The methionine that opens the chain of HPr, a phosphocarrier protein from Eubacteriales incertae sedis, lies in a strand near several acidic residues. Here an antibody Fv binds that site in a model and is mutated step by step, each variant being compared with the working design, the best so far. All structures and outcomes are computed rather than measured, and changes in binding reflect how a structure prediction rates each variant's interface.

The target sequence is: MAEMHTKIKNKTGLHARPASAFTEFCKGYPNEITLLNGEKEINPKSIISILAGGISKGTELKVVVEGEDAGKVCREIAGFLDGLEG

The starting antibody is: VH: EVQLVESGGGLVQPGGSLRLSCVASGLTLSGYPVSWVRQAPGKGLEWVSAISRKGKNTYYSDSVKGRFTISRDSSMNTLYLQMDSLRVEDTAVYFCARPGDLPPSFVHVYPSHLGYWGQGTLVTVSS VL: QSVVTQPPSVSAAPGQKVTISCSGGSFGDELKAVSWYQQLPGTAPKLLIYDNNKRPSGIPDRFSGSKSGTSATLDITGLQTGDEADYYCGTTDDSDTKLVFGGGTKLTVL

Predicted structure:
Amino acid sequence: MAEMHTKIKNKTGLHARPASAFTEFCKGYPNEITLLNGEKEINPKSIISILAGGISKGTELKVVVEGEDAGKVCREIAGFLDGLEG
Amino acid sequence: EVQLVESGGGLVQPGGSLRLSCVASGLTLSGYPVSWVRQAPGKGLEWVSAISRKGKNTYYSDSVKGRFTISRDSSMNTLYLQMDSLRVEDTAVYFCARPGDLPPSFVHVYPSHLGYWGQGTLVTVSS
Amino acid sequence: QSVVTQPPSVSAAPGQKVTISCSGGSFGDELKAVSWYQQLPGTAPKLLIYDNNKRPSGIPDRFSGSKSGTSATLDITGLQTGDEADYYCGTTDDSDTKLVFGGGTKLTVL
Repeated sequence: MAEMHTKIKNKTGLHARPASAFTEFCKGYPNEITLLNGEKEINPKSIISILAGGISKGTELKVVVEGEDAGKVCREIAGFLDGLEG
Repeated sequence: EVQLVESGGGLVQPGGSLRLSCVASGLTLSGYPVSWVRQAPGKGLEWVSAISRKGKNTYYSDSVKGRFTISRDSSMNTLYLQMDSLRVEDTAVYFCARPGDLPPSFVHVYPSHLGYWGQGTLVTVSS
Repeated sequence: QSVVTQPPSVSAAPGQKVTISCSGGSFGDELKAVSWYQQLPGTAPKLLIYDNNKRPSGIPDRFSGSKSGTSATLDITGLQTGDEADYYCGTTDDSDTKLVFGGGTKLTVL
């Protein structure tokens, strides 16, 4: 298992196009992936879960990855989030 | 007042079965991966098994794979270890353990910063 | 393949410094974190160091850890008779799914 903390920097957060792009990115991994926004659990492989997650500019998230190569996968997800634009 | 309490240990013959329980009080197991670690008399620590935070994934040492089954209940404050086809080499004190509540860090793989441990329960496998 | 090696014993006098080593072929990977545990006689293990060099709350700074190359170390300064215990290092296997402990090091305070 691996985890990291990250902060959403882009203006729109995980809404609209960023949310769709991130969902497709996470679906490329066989790992179980969870985002934690405080006590809220968000499945990043579900667009409905992301949009309901309340993730906006300045939101602090914990990224949790289970399974094989969890450290590498966690780093790649965090990099994607850090590179969000709009 | 924070406790992990193992139970279910005892004397059993080779080929027998036991079920261990670990009950948490003063801390939650919910949302954490949880492990069983054993220690044979006079020997070192050996990791036995872990279960993911939601219970979807289970992991076993090669020495117990196919014989032991880790599970957690819906209350999420209890961990189980079903031990079947027991062997003399399974004789040990069995601990349950959970990650500590540690500060946020840069990307880390959780090898195990097992910050909470129970007192252990003794399993003796002998004819 | 995930073999982690410790010396079986070390000793030093009260007030002195001791270093306990831990060797692992995968320790050169910066994602491979090392933890250290103290086990006092007749008790459960206690986490001393996590993520190579970090102390949980309540662990005094006379306990310190480091990792370089294929080696990790636990340093204990100002040795006390109460530090006499078994010490274990731990890390994950190559798949990040299993734990591997070293064989343990018995510290004797003479």

Numbering runs sequentially along each chain, without a standard antibody scheme. Antibody residues are marked heavy or light, and unmarked residues belong to the target. At the outset, CDR-H2 reaches Thr34 and Glu41, CDR-H3 follows the strand from Met1 to His5, and CDR-L3 meets Met1, Glu68 and Asp69.

What happens when heavy Lys54Arg, Pro103Glu and Pro104Val are made together? The variant is predicted to bind better and becomes the working design. In CDR-H2, heavy Arg54 keeps the lysine's salt bridge to Glu41 and adds one to Glu32, plausibly because its broad charged tip can span both acids. In CDR-H3, heavy Val104 rests against His5 as the proline did, while heavy Glu103 finds no lasting partner. The arginine is a likely contributor, though it is not tested alone.

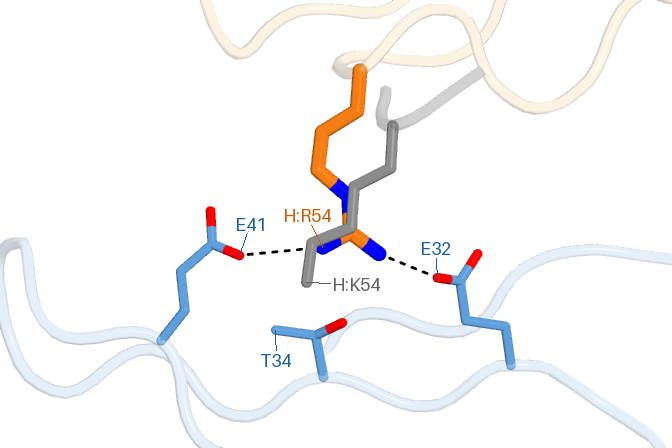
Heavy Lys54Arg is shown with target Glu32, Thr34 and Glu41, with the old side chain gray, the new one orange and target residues blue. These views use one predicted model apiece and draw its polar contacts as dashes; the text counts only contacts that most of the models share.

How does the design respond to heavy Arg54Gln, heavy Tyr110Met and light Asp96Asn? The calculation strongly disfavors them and cannot place the antibody reliably. Glutamine lacks the charge that paired with Glu32 and Glu41, and methionine lacks the hydroxyl that heavy Tyr110 offered Glu3. Light Asp96, in CDR-L3, had hydrogen-bonded to the Gly71 backbone. Any of these changes could matter.

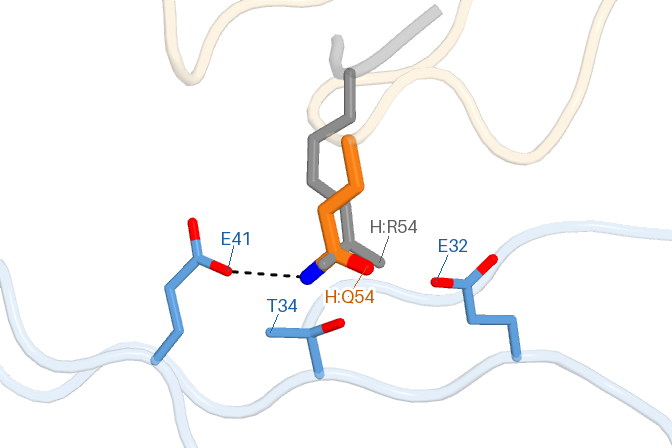
Heavy Arg54Gln is shown with target Glu32, Thr34 and Glu41.

What about heavy Arg53Asn, Arg54Gly and Tyr59Phe with light Thr97Ile? Predicted binding is far worse, with no trustworthy model of the complex. Removing both arginines strips away the charges facing Glu32 and Glu41, a plausible cause. However, heavy position 59 also loses the hydroxyl that bonded to the Gly67 backbone, and light position 97 changes beside Gly67 and Glu68.

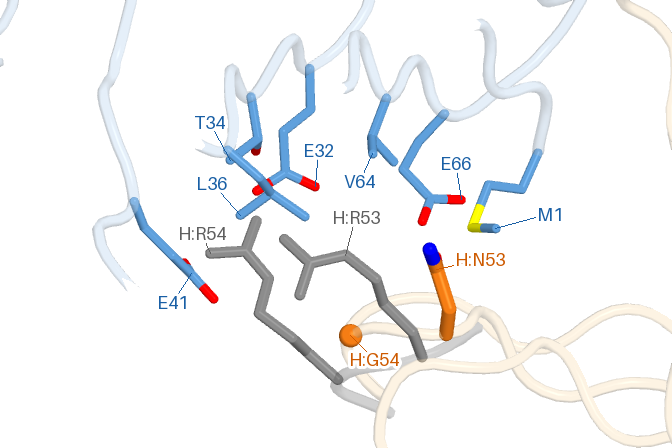
Heavy Arg53Asn and Arg54Gly, laid onto the earlier pose, are shown with target residues including Glu32, Thr34 and Glu41.

Where do heavy Tyr32Arg, Pro33Arg, Asn57Leu and Val107Phe lead? This set is strongly favored by the calculation and is carried forward. Heavy Arg33, in CDR-H1, keeps the proline's contact with Met1 and adds a salt bridge to Glu66. Heavy Leu57 lies against Glu32 and Glu66, which the asparagine only grazed, and heavy Ser52 and the heavy Arg53 backbone gain hydrogen bonds to Glu32.

Meanwhile, heavy Arg32 makes no persistent contact, heavy Phe107 touches less than the valine did, and heavy Arg54 trades its salt bridges for hydrogen bonds. A closer fit around Glu32 and Glu66 may explain the gain, but no single mutation can be credited.

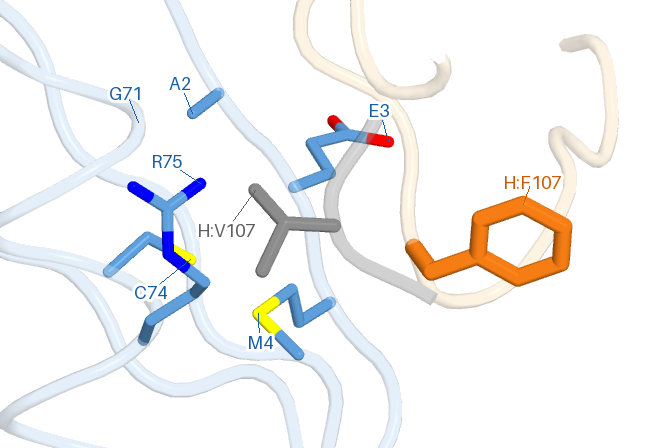
Heavy Val107Phe is shown with target residues including Glu3, Met4, Cys74 and Arg75.

What is the effect of heavy Lys56Asp, Leu57Ile, Phe107Gly and Ser112Asn? Predicted binding is about the same, so the working design stays. Heavy Asp56 keeps its backbone bond to Glu32 but brings a negative charge near it, and heavy Ile57 shifts from Glu66 toward Asn31. In CDR-H3, heavy Gly107 pairs with the Glu3 backbone as heavy His108 lets go, while heavy Asn112 loses a faint contact with Met1. Gains and losses may cancel.

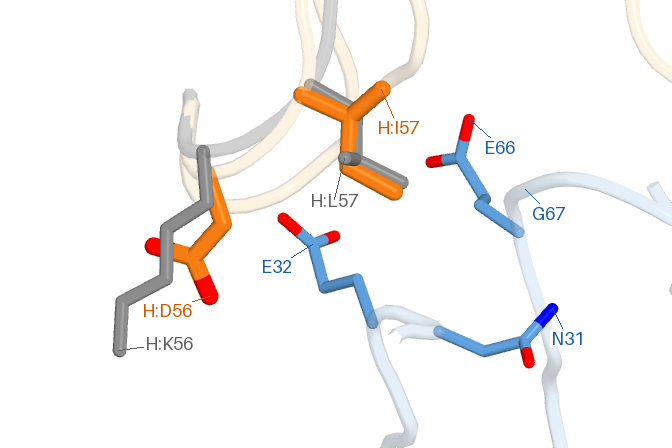
Heavy Leu57Ile and Lys56Asp are shown with target Asn31, Glu32, Glu66 and Gly67.

How do heavy Ser105Asn and light Leu31Ile fare? The calculation is essentially indifferent, and neither is kept. Before and after, heavy position 105 only brushes His5, and light position 31, in CDR-L1, only brushes Arg75. Conservative changes at the rim probably have little to alter.

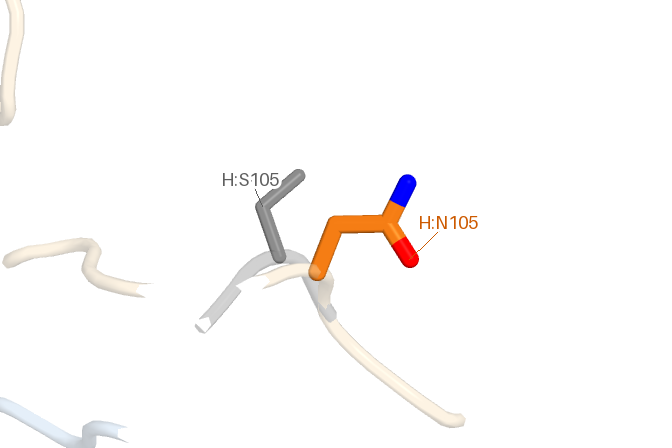
Heavy Ser105Asn is shown with no target residue close enough to be drawn.

What follows from heavy Phe106Trp with light Asp96Gly? The pair is predicted to bind much worse. Heavy Trp106 keeps the backbone bond to His5, though its ring now leans on Met4. Light Gly96 still pairs with the Met1 backbone but loses the aspartate's hydrogen bonds to the backbone of Ala70 and Gly71, and light Ser95 releases Asp69. Aspartate suits the exposed backbone amides at the start of a helix, so losing this cap is a reasonable suspect.

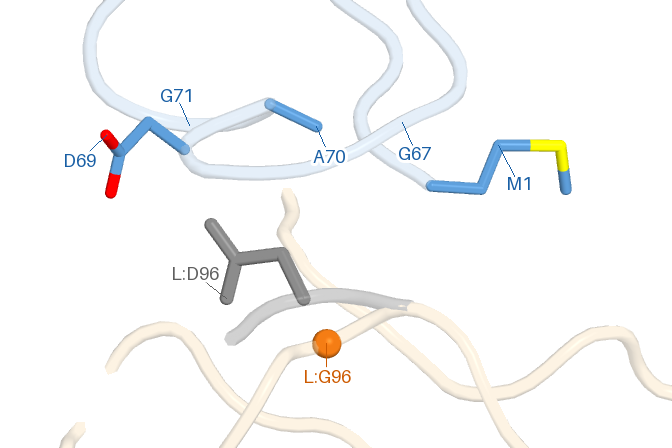
Light Asp96Gly is shown with target Met1, Asp69, Ala70 and Gly71.

What does combining heavy Arg53Pro and light Ser95Gln do? It is heavily disfavored by the calculation. The antibody shifts position, and heavy Pro53 merely rests against Glu66. Proline has neither the charge for the Glu41 salt bridge nor an amide hydrogen to donate, and the backbone bonds to Glu32 and Glu66 disappear. Light Gln95 touches Glu68 but loses the backbone pairing with Asp69, so either change could be responsible.

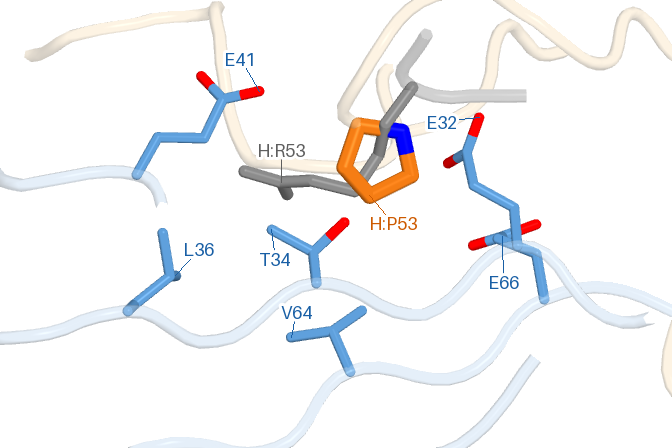
Heavy Arg53Pro is shown with target residues including Glu32, Glu41 and Glu66.

How are heavy Arg53Gln, Gly55Leu and Tyr110Asp received alongside light Leu31Gln? The variant is predicted to bind worse. Heavy Gln53 preserves the backbone bonds to Glu32 and Glu66 but forfeits the Glu41 salt bridge. Heavy Asp110 keeps only the backbone pairing with Met1 and adds negative charge to an acidic neighborhood. New hydrogen bonds from the heavy Leu55 backbone to Glu32 and from light Gln31 to Arg75 apparently do not compensate.

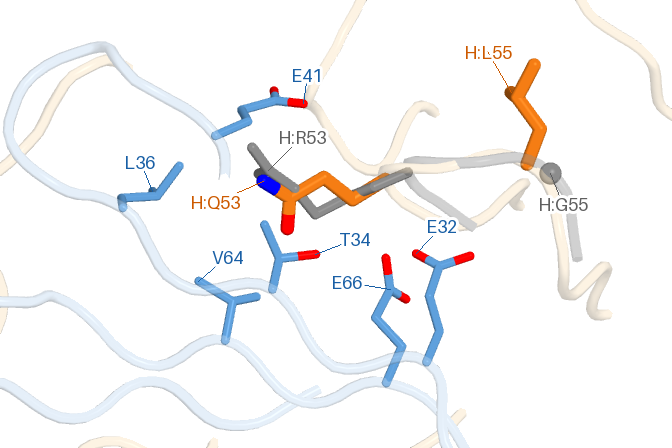
Heavy Arg53Gln and Gly55Leu are shown with target residues including Glu32, Thr34 and Glu41.

What comes of heavy Arg54Glu, Leu57Val and Phe107Tyr? Predicted binding drops sharply, and no dependable arrangement emerges. Heavy Arg54 had lain against Glu32 and Asn43, hydrogen-bonding to Thr34 and the Ile33 backbone. A glutamate there would probably be repelled by nearby acids. The shorter heavy Val57 may also cover Glu32 and Glu66 less well, while heavy position 107 had little contact to lose.

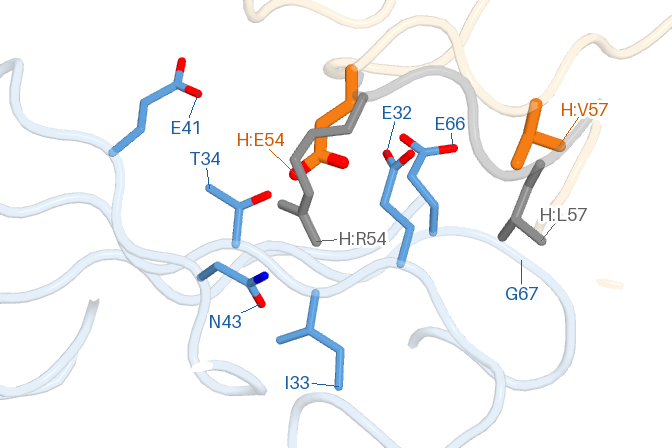
Heavy Arg54Glu and Leu57Val are shown with target residues including Glu32, Thr34, Asn43 and Glu66.

What if heavy Gly55Asn and Leu57Pro join light Leu31Ile and Asp96Asn? The calculation strongly disfavors this variant and leaves its placement uncertain. Proline could distort CDR-H2 where the leucine met Glu32 and Glu66, and losing the neighboring glycine may add strain. Light Asn96 lacks the charge that suits the helix start at Ala70 and Gly71. Light Leu31Ile, part of an earlier neutral step, is a less likely cause.

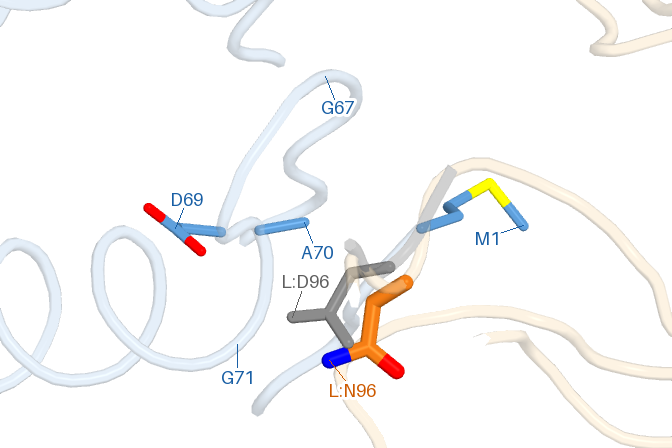
Light Asp96Asn, laid onto the earlier pose, is shown with target Met1, Asp69, Ala70 and Gly71.

Which way do heavy Tyr59Arg and light Thr97Ser move the prediction? They are disfavored by the calculation. Heavy Tyr59 hydrogen-bonded to Glu66 and the Gly67 backbone, whereas the arginine only skims Gly67 and Glu68. Light Ser97, lacking threonine's methyl group, keeps Gly67 but loses Glu68. Positive charge near this acidic patch seems of little use unless it is well placed.

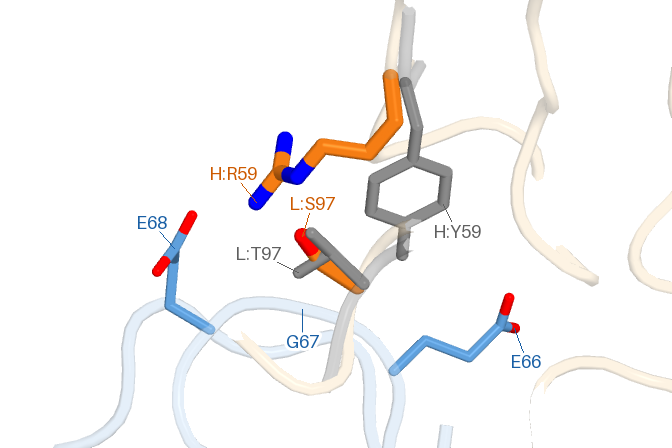
Light Thr97Ser and heavy Tyr59Arg are shown with target Glu66, Gly67 and Glu68.

What is the outcome of heavy Lys56Ser and Val104Thr with light Ala33Gly and Asp96Gly? This combination is predicted to bind worse. The new hydroxyls both find partners, heavy Ser56 bonding to Glu32 and heavy Thr104 to Glu3, and light position 33 stays clear of the target. Light Gly96, however, again gives up Ala70 and Gly71, and light Ser95 loses Asp69, which may outweigh those additions.

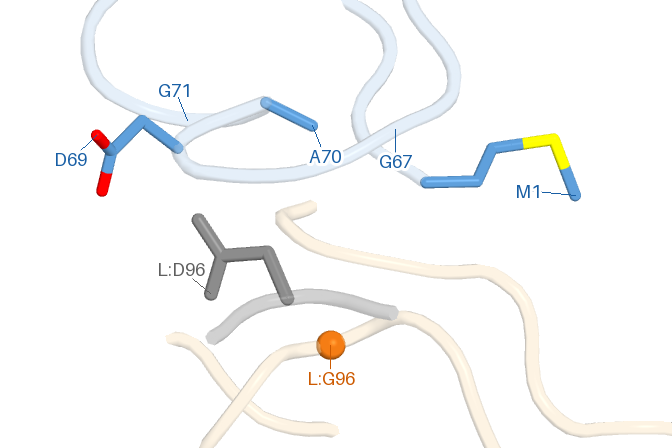
Light Asp96Gly is shown with target Met1, Gly67, Ala70 and Gly71.

What does the calculation make of heavy Val34Met with light Asp96Gly? It strongly disfavors the pair. Heavy position 34 has no regular contact with the target in either form, while light Gly96 loses the helix cap and heavy Tyr110 slips off Glu3. This points more directly at the missing aspartate, although the methionine could act indirectly through the antibody's own structure.

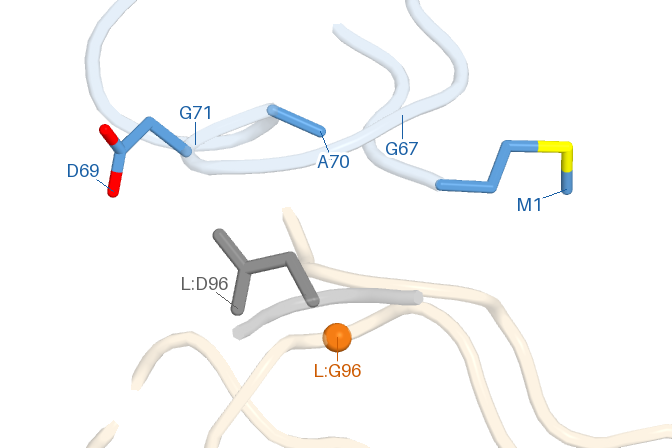
Light Asp96Gly is shown with target Gly67, Asp69, Ala70 and Gly71.

How does the prediction respond to heavy Lys56Ser with heavy Tyr110Gly? The variant is predicted to bind better and becomes the working design. Heavy Ser56 adds a side-chain hydrogen bond to Glu32. Heavy Gly110 sheds the tyrosine's side-chain contacts with Met1 and Glu3 but keeps its backbone pairing with Met1. Heavy Val109 now reaches Gly71 and heavy Arg53 reaches Val64, though a salt bridge from heavy Glu103 to Lys62 is lost. The tyrosine appears dispensable here, but which mutation supplies the gain is unresolved.

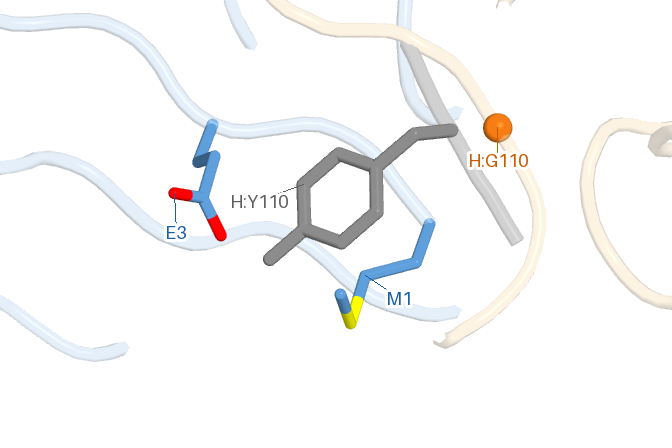
Heavy Tyr110Gly is shown with target Met1 and Glu3.

What do heavy Arg33Tyr and Gly55Ser bring? Predicted binding hardly moves, and they are not adopted. Heavy Tyr33 still lies against Met1 but loses the salt bridge to Glu66, and heavy Ser55 loses the glycine's backbone bond to Glu32. The contacts do not explain why this costs so little, but the salt bridge seems not to be essential.

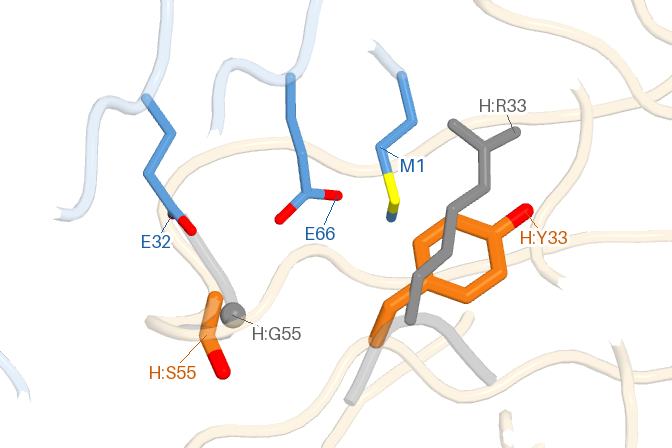
Heavy Arg33Tyr and Gly55Ser are shown with target Met1, Glu32 and Glu66.

How does heavy Ser56Asp do with light Asp94Ser and Asp96Gly? The set is predicted to bind far worse. Heavy Asp56 replaces a hydroxyl bonded to Glu32 with a repelling charge, though an earlier variant tolerated aspartate there. Light position 94 stays out of contact. Light Gly96 once more loses Ala70 and Gly71, and light Ser95 loses Asp69, making the missing cap the recurring suspect.

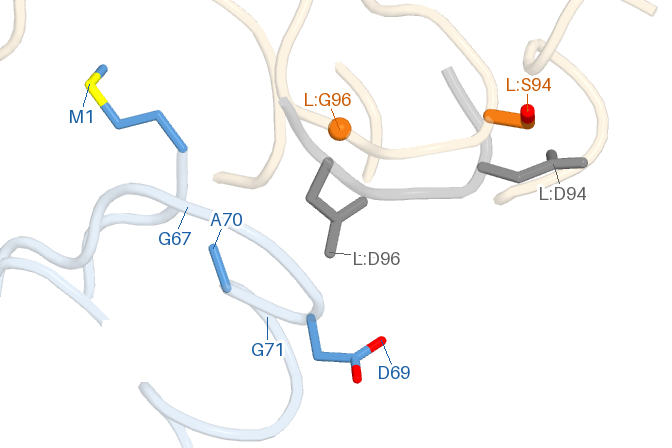
Light Asp96Gly and Asp94Ser are shown with target Met1, Asp69, Ala70 and Gly71.

The best design overall carries heavy Tyr32Arg, Pro33Arg, Lys54Arg, Lys56Ser, Asn57Leu, Pro103Glu, Pro104Val, Val107Phe and Tyr110Gly, with the light chain unchanged. It is predicted to bind far better than the start, with a confidently modelled interface in which heavy Phe107 now lies against Met4, Cys74 and Arg75.

Its sequence is: VH: EVQLVESGGGLVQPGGSLRLSCVASGLTLSGRRVSWVRQAPGKGLEWVSAISRRGSLTYYSDSVKGRFTISRDSSMNTLYLQMDSLRVEDTAVYFCARPGDLEVSFFHVGPSHLGYWGQGTLVTVSS VL: QSVVTQPPSVSAAPGQKVTISCSGGSFGDELKAVSWYQQLPGTAPKLLIYDNNKRPSGIPDRFSGSKSGTSATLDITGLQTGDEADYYCGTTDDSDTKLVFGGGTKLTVL

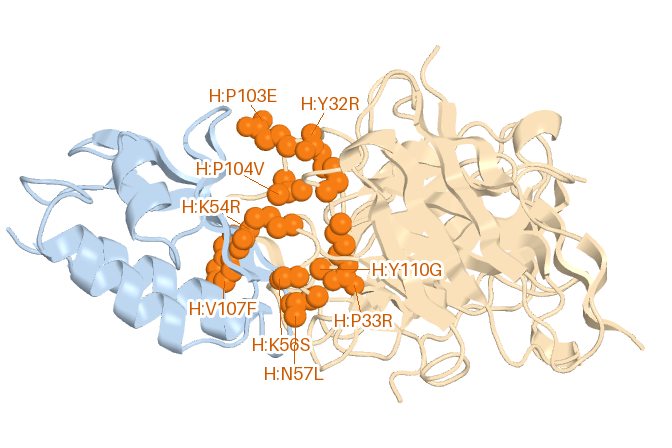
The final complex shows the target in pale blue, the antibody in pale orange and the side chains that differ from the start as orange spheres.

The predictions favor a CDR-H2 that fits closely against the acids Glu32, Glu41 and Glu66. That means arginine at heavy 53 for the Glu41 salt bridge, arginine at heavy 54 for hydrogen bonds to Ile33 and Thr34, a small hydroxyl at heavy 56, leucine at heavy 57 and tyrosine at heavy 59. Heavy 33 can meet Met1 with either arginine or tyrosine. Along the target's first strand, they favor backbone pairing from heavy 106, 108 and 110 to His5, Glu3 and Met1, and glycine suffices at heavy 110.

In CDR-L3, they favor aspartate at light 96 to cap the helix at Ala70 and Gly71, flanked by serine at light 95 and threonine at light 97. Every variant replacing that aspartate is predicted to bind worse, although it is never changed alone. With the same caution about combined mutations, the predictions argue against removing or reversing the positive charges at heavy 53 and 54, putting proline at heavy 53 or 57, and disturbing the contacts around Gly67 and Glu68.